The chemical problem at this site is a mix of charge and grease. The target is a SiaC family regulatory phosphoprotein domain-containing protein from Bacteroidota, and the patch in question is mostly helical. Acidic side chains crowd it, with leucines and aromatics set among them. A binder has to answer the negative charge and still bury enough nonpolar surface to hold on. The structures here are computer models, and every change in binding is likewise predicted, not measured.

The target's sequence: MEDLFYEATHSTPGIALNSSTGTIELYGRSIPENAMNVYKPVLNWLDKYSVQPKETTTLNFKIEFFNTSSSKFILQILKKLEELHRQNFEVKVNWFYNDEDILDLAEDYKELVKIPFAFHEAVLK

The starting binder, a nanobody: QVQLVESGGGLVQAGGSLRLSCAASGFTRPINRQYWYRQAPGKEREWVAAIFASLGVTEYADSVKGRFTISRDNAKNTVYLQMNSLKPEDTAVYYCYVKRGSEYWGQGTQVTVSA

Backbone model:
């Protein structure tokens, strides 16, 4: 299956999906007018990847700020990773944050999905 | 000083309704995640409901699902528990709870449901 990447814009995140390493990276800012257009390709990629996943799948979450509609799709992404974990594949979330409000949200996500999170304080931007 | 204060408890007939409130004060940032627990006489404290306000998610214990609704008024920094179709087994002291680094408990409000 192909790797996918989308470069960050002012309002949409950068997205890097690597099937050969099992690595998903999201970065930048996520305040799109239509979050489905941004995140549907990621969800579709994950569905395809999940047919034959790597032993370890890693999400590197580096989004600096995201709106409410993005937060719903982020939960869907995490739920798909939780399903891999439930099937006994290793899953790891590396969540990078630069303020307390983002960390609070990250802890809420950790409470809702049963997969390993590691939190990393980022340098201020 | 951080405080959680419950109110709205009382005596009600089976099948009736009550609305509990939990007012929070002294927190420096908005509270995203709040819980209701209850403790019946001679039993352990048990989880009842949770709200993840920033994510728009609510969760309920199976014993109350469909009968209880947790909600939040962000402007008043107050969480509610609407309890409908009450049963005698819902008789308990109800506590609101916040975890933000430290754990914070209210003093509780008594709910008594008579047959």
């Amino acid at each position: 299956m192909e790797d996918l990447f989308y470069e960050a814009t002012h309002s949409t995140p950068g997205i890097a999906l690597n099937s050969s390493t099992g690595t998903i990276e999201l970065y930048g800012r996520s305040i799109p007018e239509n979050a489905m257009n941004v995140y549907k390709p990621v969800l579709n990629w994950l569905d395809k990847y999940s047919v034959q996943p790597k032993e370890t799948t890693t999400l590197n979450f580096k989004i600096e700020f995201f709106n409410t509609s993005s937060s719903k799709f982020i939960l869907q992404i995490l739920k798909k990773l939780e399903e891999l974990h439930r099937q006994n594949f290793e899953v790891k979330v590396n969540w990078f944050y630069n303020d307390e409000d983002i960390l609070d949200l990250a802890e809420d996500y950790k409470e809702l999905v049963k997969i390993p999170f590691a939190f990393h304080e980022a340098v201020l931007k | 000083q951080v405080q959680l204060v419950e109110s709205g408890g009382g005596l009600v007939q089976a099948g009736g309704s009550l609305r509990l409130s939990c007012a929070a004060s002294g927190f420096t940032r908005p509270i995203n995640r709040q819980y209701w627990y209850r403790q019946a006489p001679g039993k352990e404290r048990e989880w009842v409901a949770a709200i993840f306000a920033s994510l728009g998610v609510t969760e309920y214990a199976d014993s109350v699902k469909g009968r209880f609704t947790i909600s939040r008024d962000n402007a008043k920094n107050t969480v509610y528990l609407q309890m409908n179709s009450l049963k005698p087994e819902d008789t308990a002291v109800y506590y609101c709870y916040v975890k933000r680094g430290s754990e914070y408990w209210g003093q509780g409000t008594q709910v008594t449901v008579s047959a």

Both chains are numbered sequentially from the first residue shown, so the nanobody positions don't follow an antibody numbering scheme.

In the starting model, two loops of the nanobody do most of the work. In CDR1, binder Arg29 forms salt bridges with target Glu100, Asp101 and Asp104, and binder Arg33 forms one with target Asp108. In CDR2, binder Phe52 lies against target Asp108, Glu111 and Leu112, Leu55 against Asp108 and Tyr109, and Val57 against Leu112. This design is the first incumbent. Each candidate below is built on the incumbent of the moment and compared with it.

Problem: Do L55V in CDR2 and R100F in CDR3, made together, help the binder hold the target better?

Solution: No, binding is predicted to be far worse, and the incumbent stays. Binder Leu55 had been packed against target Asp108 and Tyr109, while Arg100 made only marginal contact with target Asp104. With both mutations, the model no longer places the binder dependably. Valine is smaller than leucine, so lost nonpolar contact is a plausible cause, but the pair can't be separated.

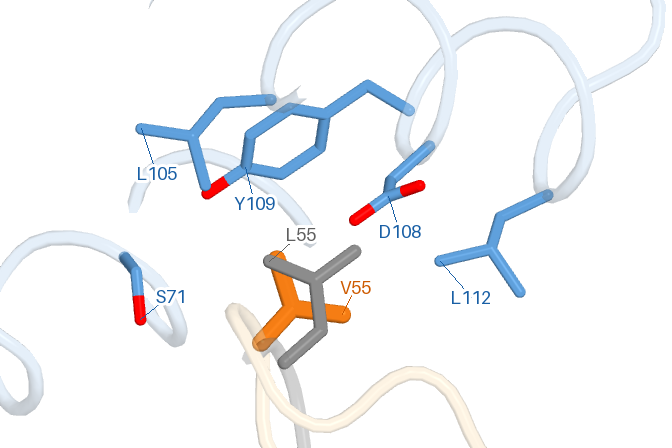
L55V in close-up, with the old side chain gray, the new one orange, and target residues including Asp108 and Tyr109 blue. These views use one predicted model apiece and draw its polar contacts as dashes; the text goes by what most predictions agree on, which may be fewer bonds.

Problem: How does predicted binding shift, if at all, with R29V in CDR1 plus L55N in CDR2?

Solution: It shifts sharply downward, so the incumbent is unchanged. Binder Arg29 had salt bridges to target Glu100, Asp101 and Asp104, and Leu55 had its packing on Asp108 and Tyr109. Neither replacement has a trustworthy position in the new model. Valine has no charge to offer those acids, and asparagine is more polar than leucine. Either loss could plausibly contribute, and the trial doesn't say which matters more.

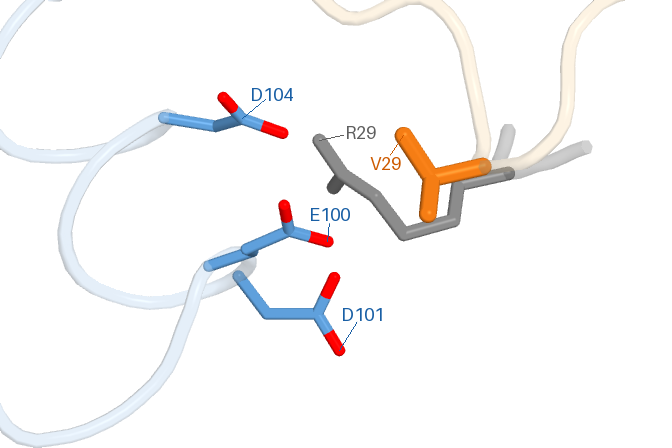
R29V laid onto the earlier design's pose, near target Glu100, Asp101 and Asp104.

Problem: Does combining R29F in CDR1 with S54L in CDR2 reduce the binder's predicted affinity?

Solution: Yes, affinity is predicted to fall by a large margin, and the incumbent stays. Binder Arg29 again gives up its three salt bridges. Ser54 had only grazed target Ser71 and Leu105, so there was less to lose there. The model can't settle on a reliable arrangement for this candidate. One likely factor is that phenylalanine can't pair with acids as arginine does, though leucine at 54 may share the blame.

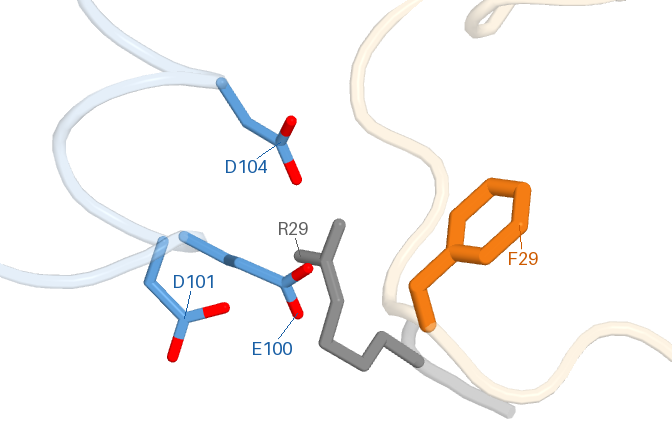
R29F laid onto the earlier design's pose, near target Glu100, Asp101 and Asp104.

Problem: Is binding to the target expected to be better or worse with S102G, a single mutation in CDR3?

Solution: Neither; it is predicted to be about the same, and the incumbent is kept. Binder Ser102 had no steady contact with the target, and Gly102 has none either. The one recorded gain is elsewhere, where binder Leu55 now also touches target Leu105. The simplest inference is that a side chain that isn't touching the target has little to lose.

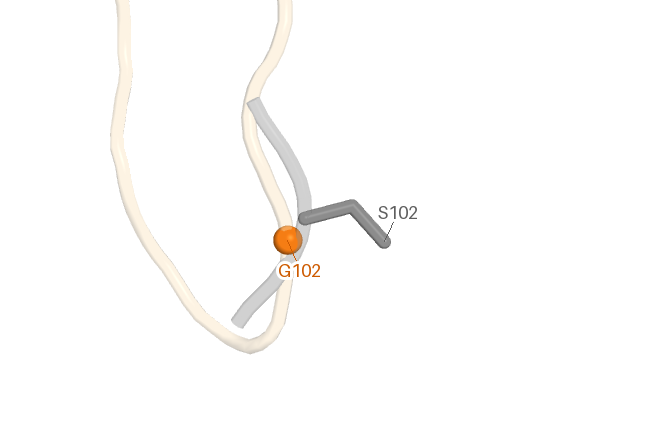
S102G in close-up, at a spot with no target residue near enough to be drawn.

Problem: Compare the candidate carrying A53S and S54K, neighbors in CDR2, with the incumbent. Which is predicted to bind the target more tightly?

Solution: The candidate is, by a plain margin, and both mutations are carried forward. Binder position 53 has no steady contact before or after. At 54, serine's slight touch on target Ser71 and Leu105 becomes firmer packing of Lys54 on Leu105. Binder Arg33 also now packs on target Asp108 alongside its salt bridge. Lysine's longer side chain probably offers more to pack with, and its positive charge suits an acidic neighborhood. Because the two mutations came together, neither can claim the gain alone.

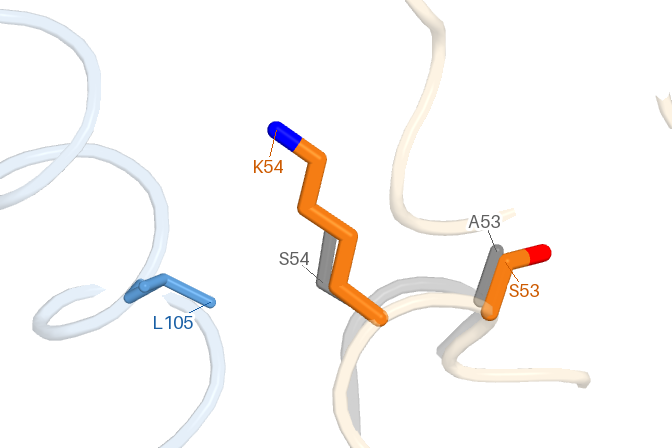
S54K and A53S in close-up, with target Leu105.

Problem: Does V57I, a single mutation in CDR2, make the new incumbent bind better?

Solution: Yes, binding is predicted to improve, and V57I joins the incumbent. Binder Val57 packed on target Leu112; Ile57 reaches both Leu112 and Leu75. Isoleucine is slightly larger and just as nonpolar, which fits a spot between two leucines. The rest of the interface shifts too. Binder Lys54 trades its packing on Leu105 for a salt bridge with target Asp104, while Leu55 adds packing on Phe66 and a hydrogen bond from its backbone to Ser71. Binder Arg29 loses its salt bridges with Glu100 and Asp104, yet the predicted balance is still favorable.

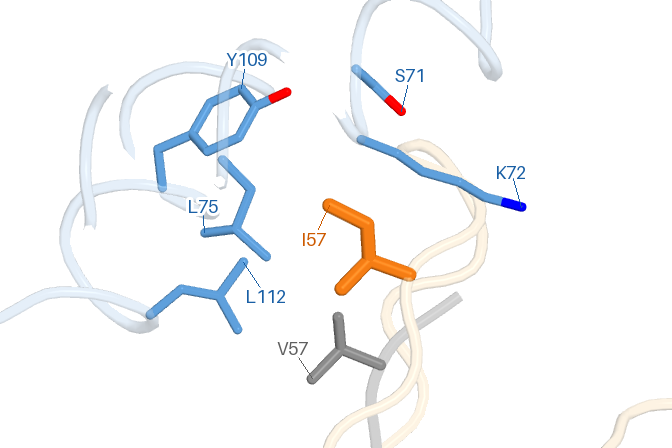
V57I in close-up, with target residues including Leu75 and Leu112.

Problem: How would predicted binding shift with L55G and I57Q, both in CDR2?

Solution: It shifts far downward, and the incumbent holds. Binder Leu55 had been packed among target Phe66, Leu105, Asp108 and Tyr109, with its backbone hydrogen-bonded to Ser71. Ile57 sat on target Leu75 and Leu112. In the candidate, neither position can be modelled with confidence. Glycine has no side chain to pack with, and glutamine puts a polar group where a nonpolar one had been. The likely common thread is lost nonpolar contact, with the shares unknown.

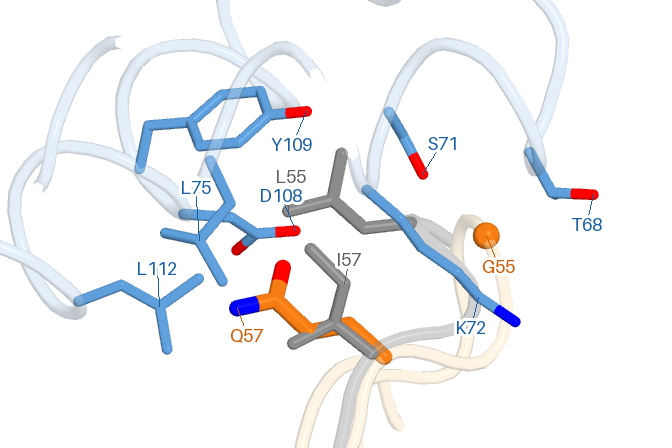
L55G and I57Q laid onto the earlier design's pose, near target residues including Leu75, Asp108, Tyr109 and Leu112.

Problem: Does F52V, a single mutation in CDR2, reduce predicted affinity?

Solution: Yes, greatly, and the incumbent remains. Binder Phe52 had lain against target Asp108, Glu111 and Leu112. With valine there, the model loses its confident placement of the binder. Valine is still nonpolar, so greasiness alone doesn't seem to be enough; the size and flat aromatic surface of phenylalanine probably matter. Since this is the only mutation, the predicted loss belongs to position 52.

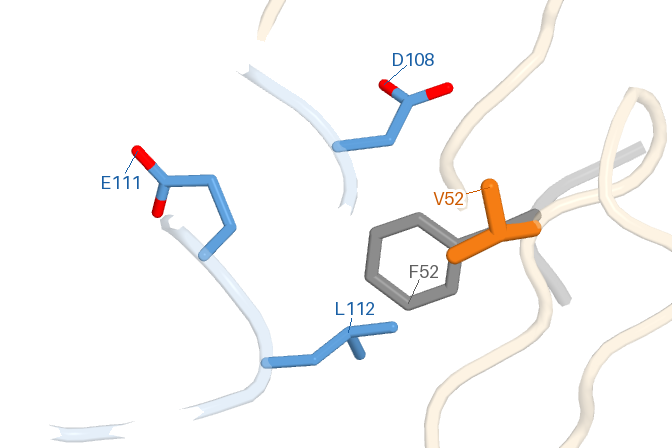
F52V in close-up, with target Asp108, Glu111 and Leu112.

Problem: Is predicted binding better or worse when R33S in CDR1 is paired with F52K in CDR2?

Solution: Much worse, so neither mutation is kept. Binder Arg33 had salt bridges to target Asp108 and Glu111, packed on both, and hydrogen-bonded to the backbone of Glu107. Ser33 keeps only a hydrogen bond to Asp108. Lys52, for its part, forms salt bridges with Asp108 and Glu111 and still packs on Asp108 and Leu112. Those new charge pairs evidently don't make up for the combined loss of arginine and the aromatic ring.

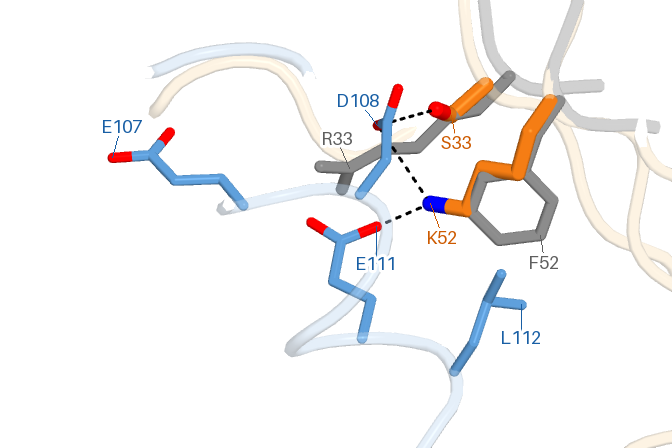
F52K and R33S in close-up, with target Glu107, Asp108, Glu111 and Leu112.

Problem: Set the R33N candidate, a single CDR1 mutation, against the incumbent. Which is predicted to bind more tightly?

Solution: The incumbent is, by a plain margin, and Arg33 stays. Asn33 makes a hydrogen bond to target Asp108, but arginine's salt bridges, packing and bond to the Glu107 backbone are gone. Nearby, binder Asn32 loses its hydrogen bond to Asp108, and Lys54 swaps its salt bridge with Asp104 for packing on Leu105. Binder Arg29 regains a salt bridge with Asp104, and Leu55 packs on Ser71, but these gains don't rescue the prediction. Asparagine is polar but neutral, so the missing positive charge is the likeliest reason.

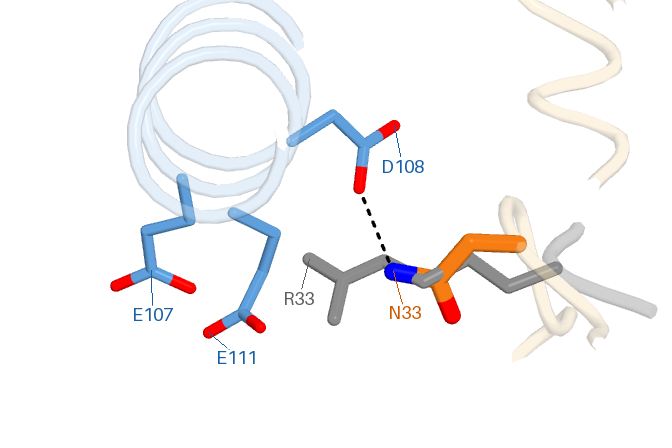
R33N in close-up, with target Glu107, Asp108 and Glu111.

Problem: Would R29V in CDR1 and F52A in CDR2 together make the binder hold the target better?

Solution: No, binding is predicted to be far worse, and the incumbent stands. By this stage, binder Arg29 has no steady contact with the target, whereas Phe52 still packs on Asp108, Glu111 and Leu112. The candidate has no dependable modelled pose. Alanine's small side chain can't replace phenylalanine's surface, which is the likelier source of trouble, though the pairing leaves some doubt.

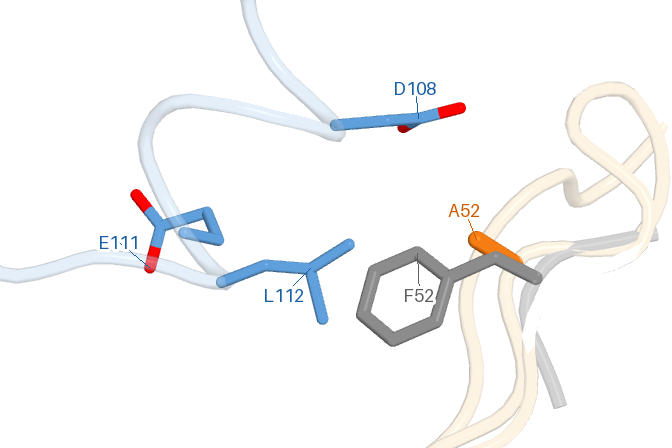
F52A in close-up, with target Asp108, Glu111 and Leu112.

Problem: What shift, if any, is predicted for F52P with I57T, both in CDR2?

Solution: A large downward one, and the incumbent is unchanged. Two contact points are altered at once: Phe52, and Ile57 with its packing on target Leu75 and Leu112. The model finds no convincing placement for either replacement. Proline lacks the aromatic ring, and threonine is more polar than isoleucine, so a weaker nonpolar contact is a reasonable inference for the pair.

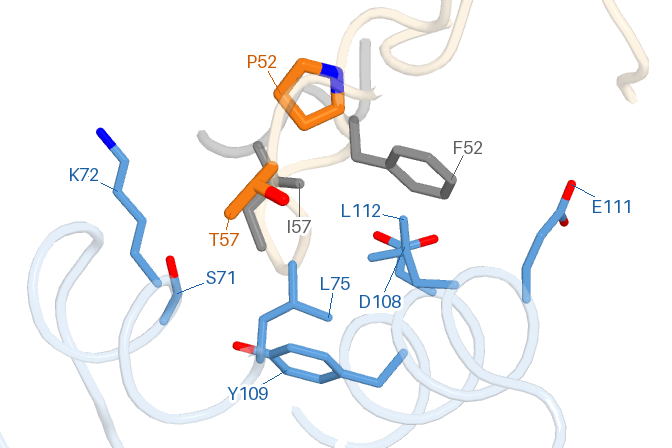
I57T and F52P laid onto the earlier design's pose, near target residues including Leu75, Asp108, Glu111 and Leu112.

Problem: Does R29F in CDR1, combined with R100D in CDR3, reduce predicted affinity?

Solution: No, affinity is predicted to increase by a plain margin, and both mutations enter the incumbent. The contacts don't explain why. Neither binder position touches the target steadily before or after, and the only listed change is a loss: binder Glu59 no longer packs on target Leu112. R29F also appeared in the much weaker candidate with S54L, but there Arg29 was still giving up salt bridges, and the partner mutation was different.

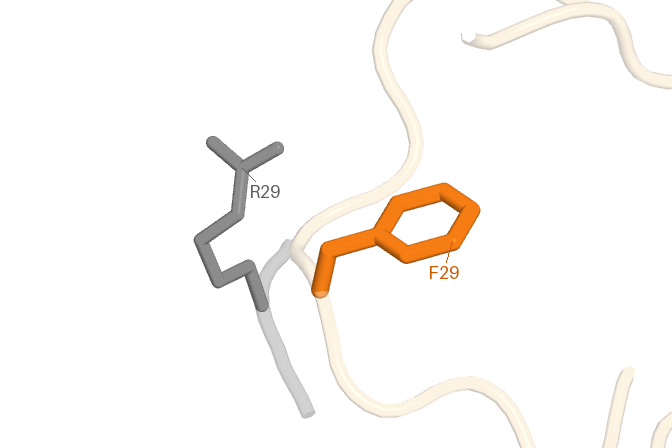
R29F in close-up, with no target residue near enough to be drawn.

Problem: Is binding predicted to be better or worse with G56H, a single mutation in CDR2?

Solution: Neither; it comes out about level, and the incumbent keeps Gly56. The glycine had brushed target Thr68 and Lys72, while His56 packs on Thr68. The added contact seems to bring no net benefit, and the contacts alone don't show what offsets it.

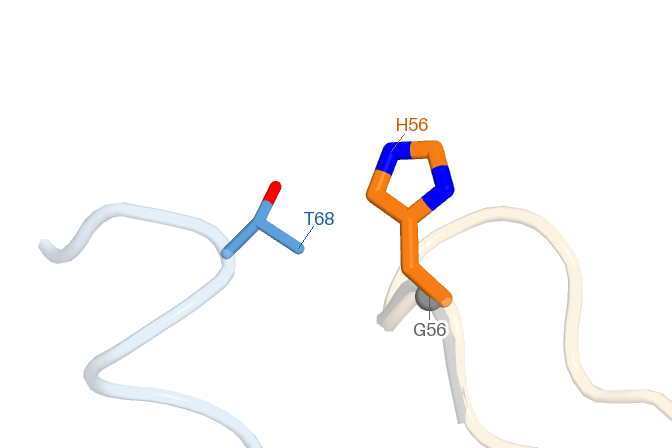
G56H in close-up, with target Thr68.

Problem: Between the incumbent and a candidate with F52P and K54N, both in CDR2, which is predicted to bind the target more tightly?

Solution: The incumbent, by a wide margin. The candidate alters Phe52's packing on target Asp108, Glu111 and Leu112 as well as Lys54's salt bridge with Asp104, and its modelled pose can't be relied on. Proline has no aromatic ring and asparagine has no charge, so both changes plausibly hurt, in unknown proportion.

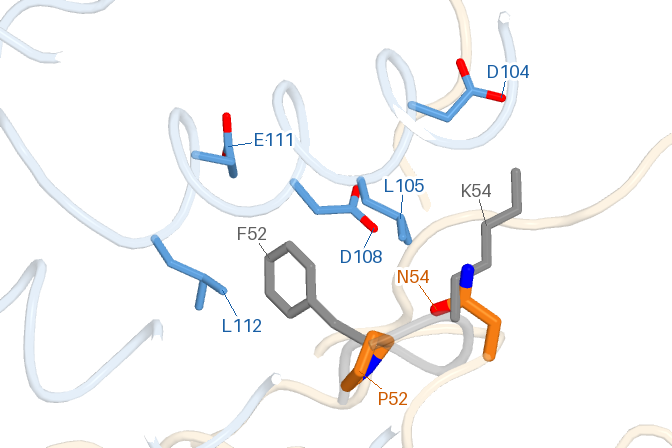
F52P and K54N laid onto the earlier design's pose, near target residues including Asp104, Asp108, Glu111 and Leu112.

Problem: Does pairing Q34S in CDR1 with F52A in CDR2 improve predicted binding?

Solution: No, it is predicted to be far worse, and the incumbent stays. Binder Gln34 had no steady contact with the target, but Phe52 had its full set. Once more the model fails to hold a confident arrangement. Losing the aromatic surface is the likelier cause, although Q34S wasn't tested alone.

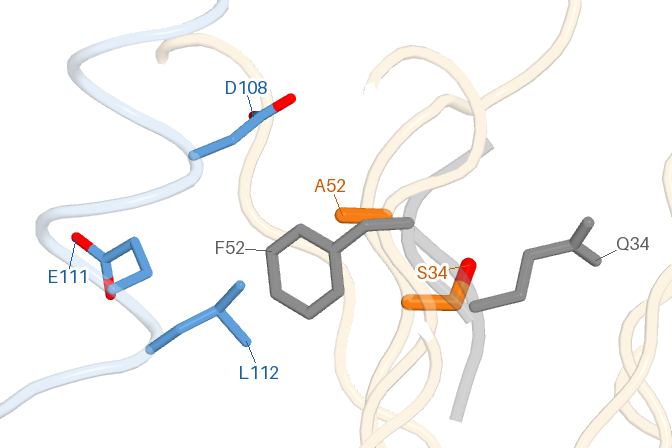
F52A and Q34S in close-up, with target Asp108, Glu111 and Leu112.

That was the last candidate, so the incumbent is the best design overall. It carries R29F, A53S, S54K, V57I and R100D, and it is predicted to bind far better than the starting nanobody.

The final binder: QVQLVESGGGLVQAGGSLRLSCAASGFTFPINRQYWYRQAPGKEREWVAAIFSKLGITEYADSVKGRFTISRDNAKNTVYLQMNSLKPEDTAVYYCYVKDGSEYWGQGTQVTVSA

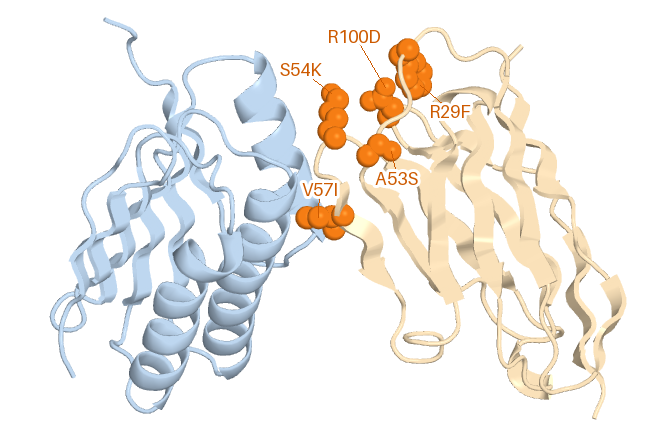
The whole final complex, with the target pale blue, the binder pale orange, and the side chains that differ from the start shown as orange spheres.

What does this target want from a binder? The predictions favor a nonpolar core in CDR2 framed by positive charge. Phe52 is the clearest requirement. Valine alone is predicted to cost a great deal, and alanine, proline and lysine all appear in much weaker candidates, though always with a partner mutation. A large aromatic side chain is the one to keep against target Asp108, Glu111 and Leu112.

Position 57 favors a bulky nonpolar side chain near target Leu75 and Leu112. Isoleucine beats valine there, while glutamine and threonine appear only in poor pairs. Leu55 looks worth keeping for its packing around target Phe66, Leu105, Asp108 and Tyr109, but valine, asparagine and glycine were never tried there alone, so that advice is more tentative.

For charge, Arg33 is the position to protect. Asparagine, tested by itself, is predicted to bind worse despite keeping a hydrogen bond to target Asp108. Lysine at 54 is favored too, with its salt bridge to target Asp104 in the final model, though its gain arrived together with A53S. The final model also pairs binder Glu59 with target Lys79, a reminder that not every charge on this surface is negative.

The main things to avoid are shrinking or removing the ring at 52, neutralizing 33, and putting polar groups where the leucines need cover. Positions 29 and 100 call for caution: their joint change is predicted to help, but the contacts don't say why.